User: My target is small ribosomal subunit protein bS16 from Francisella philomiragia: MVVIRMARGGAKKRPFYRIVVADKRSPRDGRFIEKLGFFNPLAKGGEERLKLDVAKAEAWLAKGAQPSDRVASLIKEAKKVA
My starting antibody Fv is: VH: QVQLQESGPGLVKPSETLSLTCTVSGFSVDHDLNHWVRQAPGKGLEWLGVISPGGVTNYNTPFTSRLTISVDTSKNQFSLKLSSVTAADTAVYYCARFEYIEFSHWGQGTLVTVSS VL: EIVLTQSPDFQSVTPKEKVTITCRASQSVYFFFHWYQQKPDQSPKLLIKHATTLASGIPSRFSGSGSGTDFTLTINSLEAEDAATYYCQQDWSKPDTFGQGTKLEIK

Predicted starting complex, target first:
Amino acid sequence: MVVIRMARGGAKKRPFYRIVVADKRSPRDGRFIEKLGFFNPLAKGGEERLKLDVAKAEAWLAKGAQPSDRVASLIKEAKKVA
Amino acid sequence: QVQLQESGPGLVKPSETLSLTCTVSGFSVDHDLNHWVRQAPGKGLEWLGVISPGGVTNYNTPFTSRLTISVDTSKNQFSLKLSSVTAADTAVYYCARFEYIEFSHWGQGTLVTVSS
Amino acid sequence: EIVLTQSPDFQSVTPKEKVTITCRASQSVYFFFHWYQQKPDQSPKLLIKHATTLASGIPSRFSGSGSGTDFTLTINSLEAEDAATYYCQQDWSKPDTFGQGTKLEIK
């Protein structure tokens, strides 16, 4: 089963998330099939809060990839304000 | 605890502007998408539009010429203005957040009647 | 614009029975599909998010299934308090749209 989920990066108190396509049954090390973008909840000034390749995300959704609830919300945000 | 509360006049005359404010507590208006939805008496739900944390708006097509959604981050509020109203705009108006995970939150709704 | 068509429009049901409500989208919305319950004089309440996930505080007798274009809400053992109007919603494509509603009444 293929999922679209967030993978945490960044420093411990400065979260930064990569939005990735991965196999749900991949149990370790954070390997993923494709990176779709990022989400920076602490973005300020000229920093970009959300960057997401919506076309690639849709292609994976059409193949049956299941987004996590949080990724689903970010896809909606990217589509509504892009 | 997240709460949304609509406020504004309950009666508006035809051709005038309907103006509503949603006051938000428990989260910041600039952290997520904020929506307006309405429901005419005895009818279904109709999405009006949305405003993003960055102030970018998107409106339902029938309303693009009449609808303005804005945000006031200093008051933690977002607002709706609908110009040139008719009796067809009589409805209960809801402010809402659909977006985040377990946080689909709706205001209580406020009835706005358009009548002479 | 994506049209959501619910079935049935109205259903009179006996307590303890299983109720199924369907919603069909005019084009795929993938998993960007939700169910709401609305009682008279109340705001809508989220029941099911992203087609299948039970919202917080919602009884387990509610469940959702489907993806793409065909979605189902199931109430596995109807309670008297479940008398309400039910709406499906998609938020994949602008504008967000709702189904026309399904009113459930208790016999």
């Amino acid at each position: 089963m293929v999922v679209i989920r967030m993978a945490r990066g960044g420093a411990k108190k400065r979260p930064f998330y990569r939005i990735v396509v991965a196999d749900k049954r991949s149990p370790r090390d954070g390997r993923f099939i494709e990176k779709l973008g990022f989400f920076n909840p602490l973005a300020k000034g000229g920093e970009e809060r959300l960057k997401l390749d919506v076309a690639k995300a849709e292609a994976w959704l059409a193949k049956g990839a299941q987004p996590s609830d949080r990724v689903a919300s970010l896809i909606k945000e990217a589509k509504k304000v892009a | 605890q997240v709460q949304l509360q609509e406020s504004g006049p309950g009666l508006v005359k035809p051709s005038e502007t309907l103006s509503l404010t949603c006051t938000v507590s428990g989260f910041s208006v600039d952290h997520d998408l904020n929506h307006w939805v309405r429901q005419a008496p005895g009818k279904g739900l109709e999405w009006l539009g949305v405003i993003s944390p960055g102030g970018v708006t998107n409106y339902n097509t029938p309303f693009t010429s009449r609808l303005t959604i804005s945000v006031d981050t200093s008051k933690n509020q977002f607002s709706l203005k609908l110009s040139s109203v008719t009796a067809a705009d009589t409805a209960v108006y809801y402010c809402a957040r659909f977006e985040y995970i377990e946080f689909s939150h709706w205001g209580q709704g406020t009835l706005v009647t358009v009548s002479s | 614009e994506i049209v959501l068509t619910q079935s049935p429009d109205f259903q009179s049901v006996t307590p303890k029975e299983k109720v199924t409500i369907t919603c069909r989208a005019s084009q795929s919305v993938y998993f960007f599909f939700h169910w709401y319950q609305q009682k008279p004089d109340q705001s809508p309440k989220l029941l099911i998010k992203h087609a299948t996930t039970l919202a917080s505080g919602i009884p387990s007798r509610f469940s959702g299934s489907g993806s793409g274009t065909d979605f189902t809400l199931t109430i596995n053992s109807l309670e008297a308090e479940d008398a309400a109007t039910y709406y499906c919603q998609q938020d994949w494509s602008k504008p967000d749209t709702f189904g026309q509603g399904t009113k459930l009444e208790i016999k």
What does the site look like?

Expert: The structures and binding effects described here are all computed rather than measured. HC and LC mark the antibody's heavy and light chains, and each chain is numbered sequentially.

The site is mostly helical. LC Y30, F32 and W92 cover a patch around target L61. LC K49 and H50 meet target D69, while HC I101 lies against target D69 and R70. LC D91 and D96 form salt bridges with target K76 and K80, respectively.

User: What does LC H50P do?

Expert: It is predicted to diminish binding sharply. The histidine hydrogen-bonds to target D69 and rests against A72. Proline cannot donate that bond and may distort the loop, but the variant has no reliable pose to inspect.

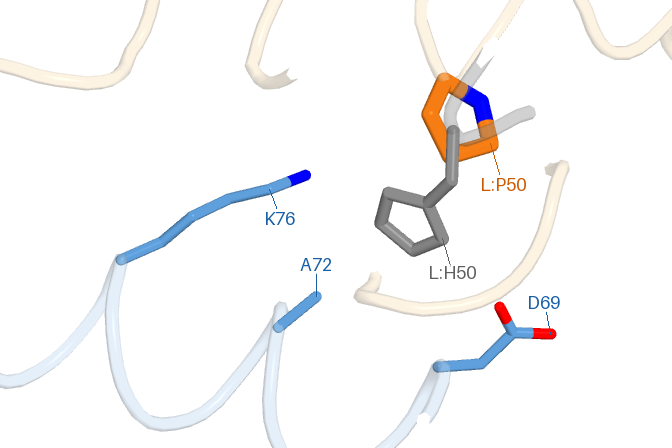
LC H50P near target D69, A72 and K76, with the old side chain gray, the new orange and target residues blue. Throughout, dashed lines are the polar contacts of just the one model drawn; a bond that most other predictions lack is treated as absent in the text.

User: And LC H50F with LC K94D?

Expert: The predicted effect is strongly negative, with no dependable pose. Phenylalanine cannot hydrogen-bond to target D69, and aspartate cannot replace lysine's bond to the target K79 backbone. Either mutation could be responsible.

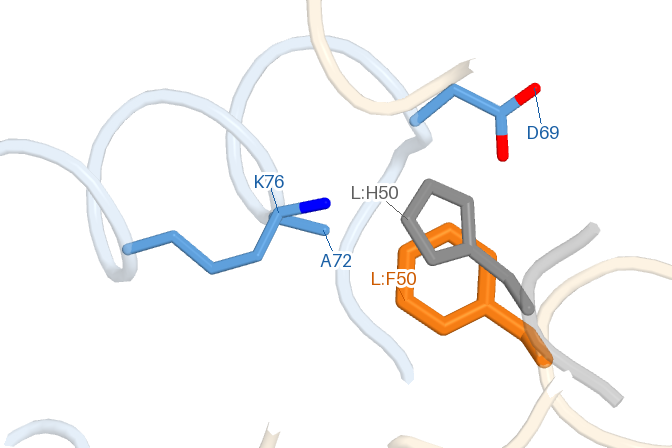
LC H50F overlaid on the earlier pose, beside target D69, A72 and K76.

User: What about HC V56N with HC E99D?

Expert: The pair is predicted to boost binding and becomes the baseline. HC 56 leaves target V81 and only grazes A82, while HC 99 loses its backbone hydrogen bond to target S73. Elsewhere, LC W92 gains target I75 and HC L33 loses target K80. These contacts don't readily explain the improvement.

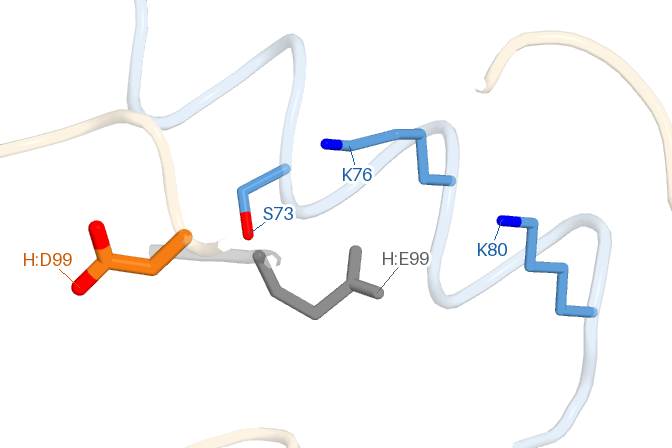
HC E99D with target S73, K76 and K80.

User: How does HC I101Q fare?

Expert: Predicted affinity is much lower, and the pose is uncertain. Isoleucine sits against target D69 and R70, probably using their nonpolar portions, which a polar amide would suit less well.

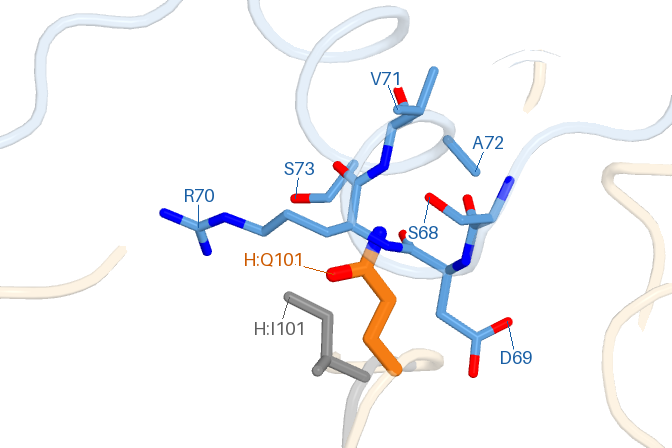
HC I101Q overlaid on the earlier pose, near target D69, R70 and S73.

User: What if a step combines HC Y100F and LC F32L?

Expert: That is predicted to be very damaging, leaving no trustworthy pose. HC Y100 only brushes target D69 and K76, whereas LC F32 nestles against target A72, I75 and K76. Losing that ring is a plausible cause, though this step cannot separate the mutations.

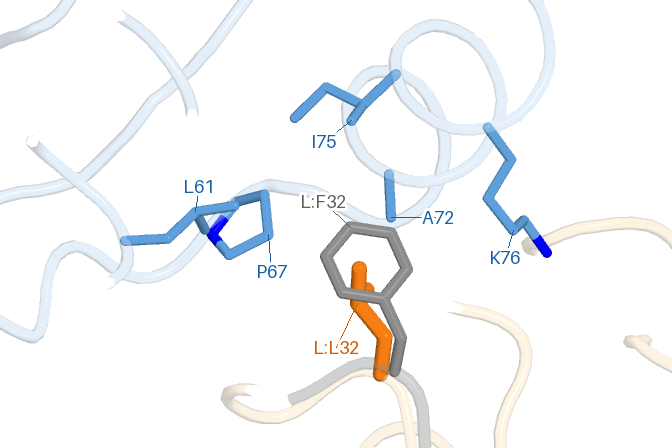
LC F32L overlaid on the earlier pose, among target L61, A72, I75 and K76.

User: And HC N56I?

Expert: It is predicted to be strongly deleterious, and its placement is unresolved. The asparagine's faint contact with target A82 doesn't explain so large an effect.

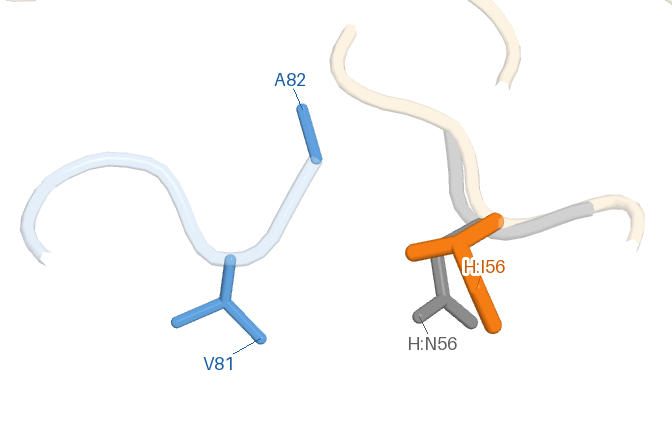
HC N56I overlaid on the earlier pose, beside target V81 and A82.

User: What happens with LC K49V?

Expert: Predicted affinity is far lower. This framework lysine forms a salt bridge with target D69, while valine makes no lasting contact. The charge pair seems to outweigh the contacts HC gains with target R49, E77 and K80.

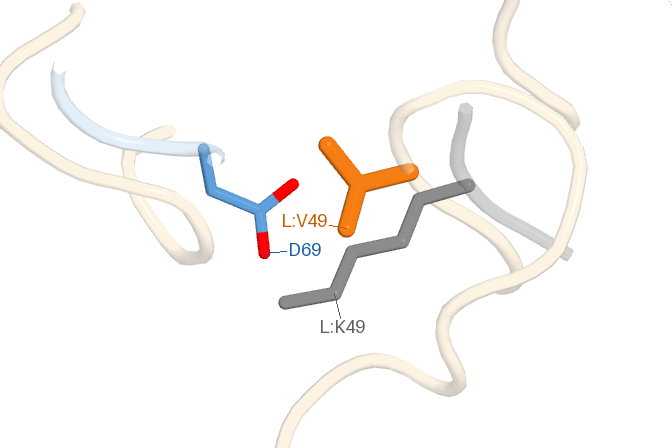
LC K49V with target D69.

User: How about HC N34L?

Expert: It is predicted to be beneficial and joins the baseline. Neither residue contacts the target consistently, so the effect may be indirect, perhaps through packing within the antibody.

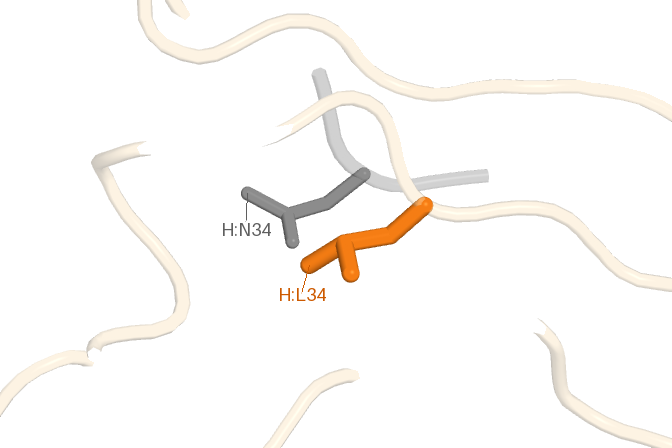
HC N34L, with no target residue close enough to draw.

User: What does reverting with HC D99E do?

Expert: It is predicted to diminish binding greatly. Aspartate skims target K76, and the longer glutamate also skims S73 and K80. HC S52 and N56 gain target V81 and LC D96 bridges to target K80, but HC I101 loses target S73. The contacts give no clear cause, though the result suggests HC E99D contributed to the earlier paired gain.

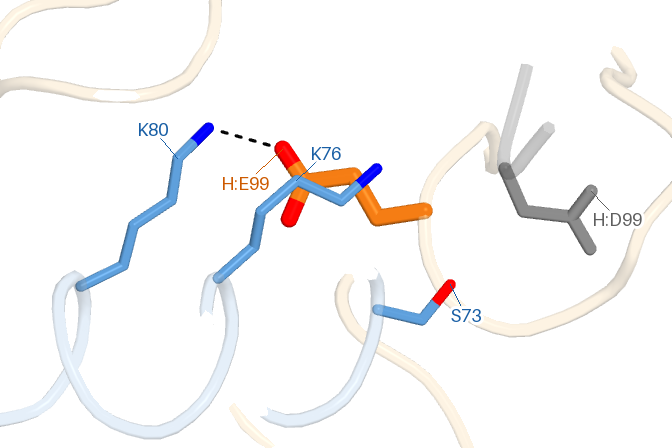
HC D99E with target S73, K76 and K80.

User: And LC F32E?

Expert: The predicted effect is severely negative. The ring's contacts with target L61, A72, I75 and K76 disappear, and the antibody adopts another pose, where glutamate pairs with target R18 and K35. A charge probably suits the original, largely nonpolar patch poorly.

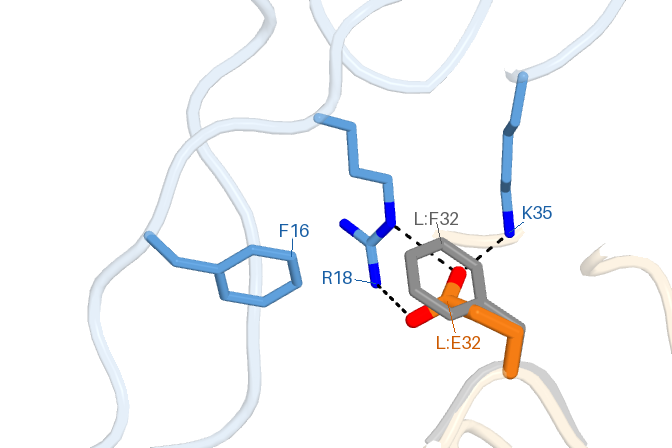
LC F32E near target R18 and K35, with the old binder overlaid on the new pose.

User: What about HC I101N?

Expert: It is predicted to be highly damaging. Isoleucine lies against target R70 and S73 in this baseline; asparagine, in a changed pose, merely brushes target R8, G10, D29 and G30. As with glutamine, an amide seems a poor substitute for hydrophobic bulk.

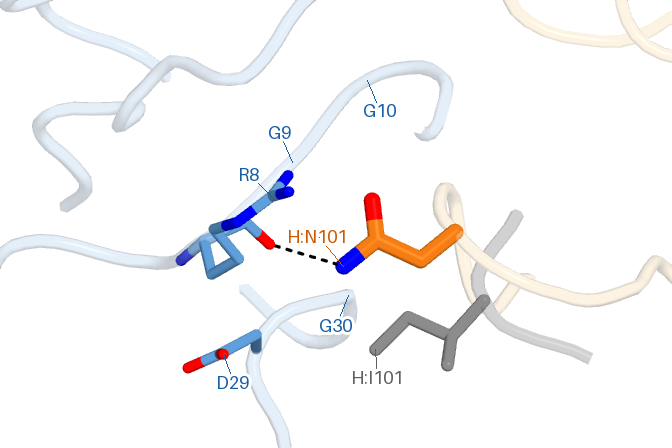
HC I101N near target R8, G10, D29 and G30, with the old binder overlaid on the new pose.

User: How does LC Y30K compare?

Expert: Predicted affinity is much lower, with no reliable placement. Tyrosine hydrogen-bonds to target E58 and covers L61 and A62. Lysine could in principle pair with that glutamate, but probably cannot replace the ring's broad surface.

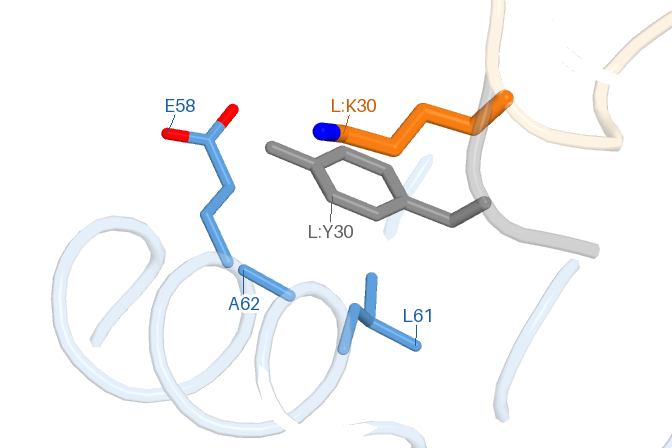
LC Y30K with target E58, L61 and A62.

User: And LC P95R?

Expert: It is predicted to be advantageous and is carried forward. Proline has no persistent contact, and arginine only grazes target K80, so the benefit may come from a loop adjustment. HC H31 gains a backbone hydrogen bond to target R49 and HC L33 gains target K76 and E77, while some packing against target Q66, A72 and S73 is lost.

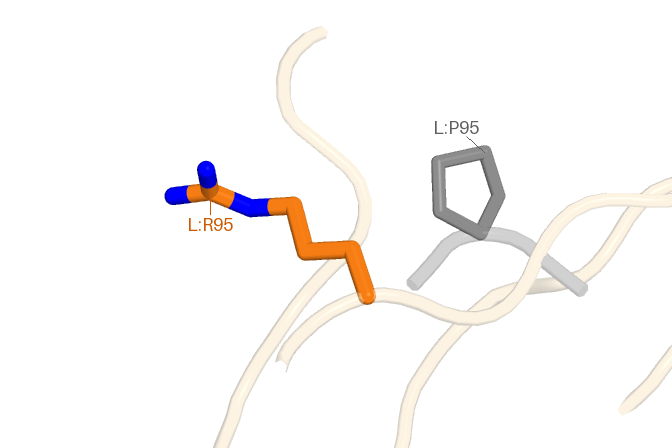
LC P95R, with no target residue near enough to show.

User: What about LC F32V?

Expert: It is predicted to be highly deleterious, and the pose cannot be trusted. Phenylalanine spans target L61, A72, I75 and K76. Valine is also nonpolar but probably too small to cover that patch, so hydrophobicity alone appears insufficient.

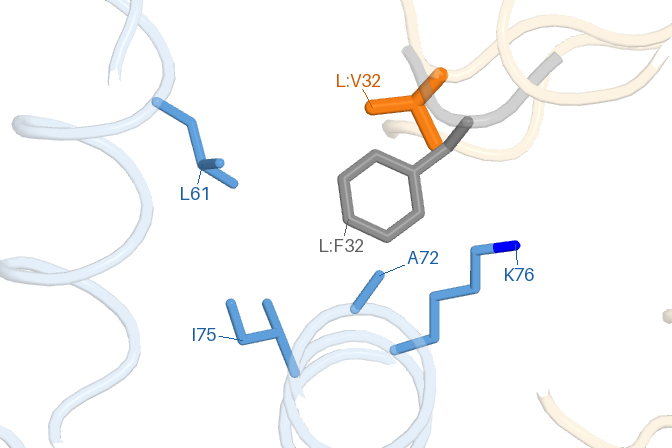
LC F32V with target L61, A72, I75 and K76.

User: What does HC N58H do?

Expert: It is predicted to be neutral, so the baseline stays. Asparagine scarcely reaches target K80, whereas histidine rests against it and bonds to its backbone. That gain may be offset by lost hydrogen bonds from HC N56 and LC S93 to target K80, and from HC H31 to target R49.

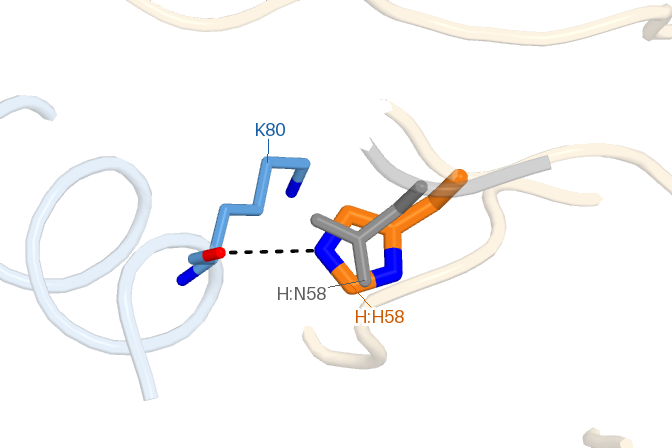
HC N58H with target K80.

User: And HC S52P together with LC F32Y?

Expert: The pair is predicted to be tolerated, with no clear gain, and is not kept. HC 52 trades a faint touch on target K80 for packing against V81. At LC 32, tyrosine keeps target A72 and bonds to its backbone but gives up L61, I75 and K76. Nearby packing shifts, and hydrogen bonds from LC H50 to target D69 and HC N56 to target K80 are lost. Retaining an aromatic ring may be why this fares better than the other LC 32 variants, though the proline's share is unknown.

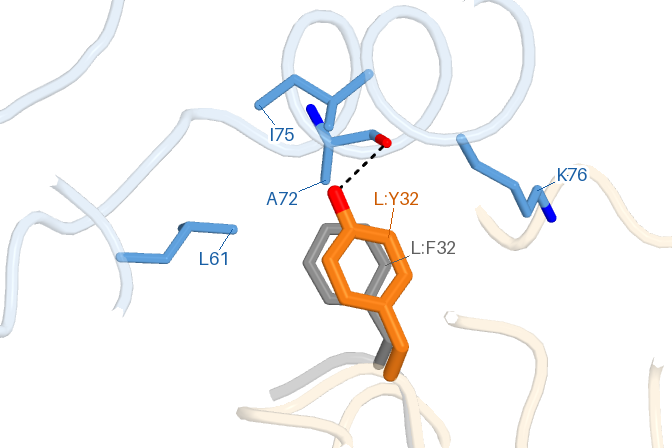
LC F32Y with target L61, A72, I75 and K76.

User: How does HC N58R fare?

Expert: Predicted affinity is about the same, leaving the baseline unchanged. Where asparagine only brushes target K80, arginine hydrogen-bonds to the backbones of K80 and A82. However, HC N56 loses its bond to target K80, and LC K94 loses its bond to target A82 and its packing against K79. The new contacts seem to replace existing ones rather than add to them.

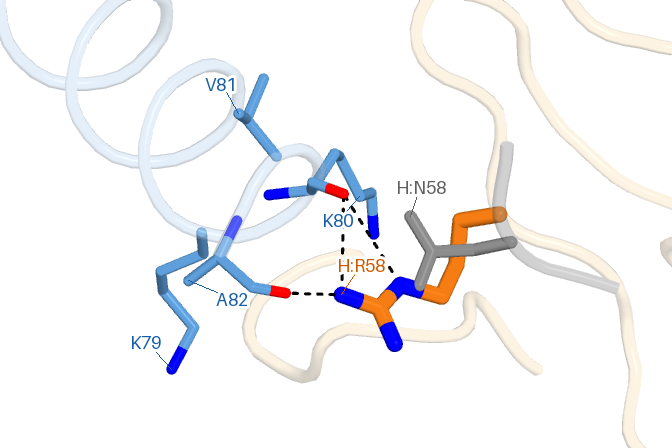
HC N58R with target K79, K80, V81 and A82.

User: Which design comes out best, and what does this target want from a binder?

Expert: The best carries HC N34L, V56N and E99D with LC P95R. Its predicted affinity is far higher than the start's, and its interface is modelled with confidence.

Its sequence is: VH: QVQLQESGPGLVKPSETLSLTCTVSGFSVDHDLLHWVRQAPGKGLEWLGVISPGGNTNYNTPFTSRLTISVDTSKNQFSLKLSSVTAADTAVYYCARFDYIEFSHWGQGTLVTVSS VL: EIVLTQSPDFQSVTPKEKVTITCRASQSVYFFFHWYQQKPDQSPKLLIKHATTLASGIPSRFSGSGSGTDFTLTINSLEAEDAATYYCQQDWSKRDTFGQGTKLEIK

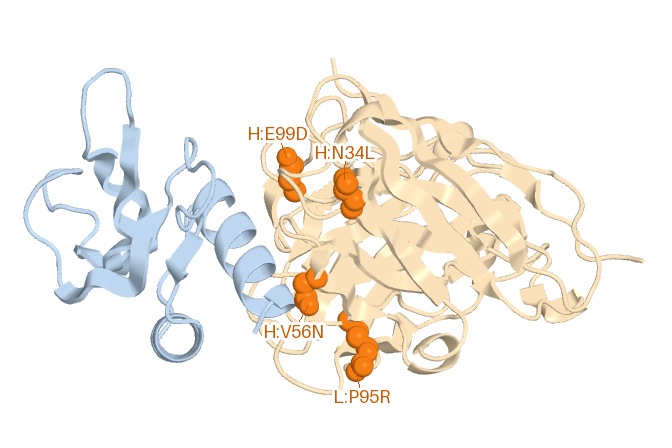
The final complex, with the target pale blue, the binder pale orange and side chains that differ from the start as orange spheres.

The predictions favor aromatic rings at LC 30 and 32, which join LC W92 over the patch around target L61 and I75, and a hydrophobic side chain at HC 101 against target D69 and R70. Target D69 is best served by a positive charge at LC 49 and histidine at LC 50. The aspartates at LC 91 and 96 pair with target K76 and K80, though no step tests them.

At positions with little direct contact, the predictions favor aspartate over glutamate at HC 99, asparagine over isoleucine at HC 56, leucine at HC 34 and arginine at LC 95. They argue against small or charged replacements for the LC 30 and 32 rings, amides at HC 101 and removing the salt bridge to target D69. Extra hydrogen bonds from HC 58, which come with losses nearby, bring no predicted gain.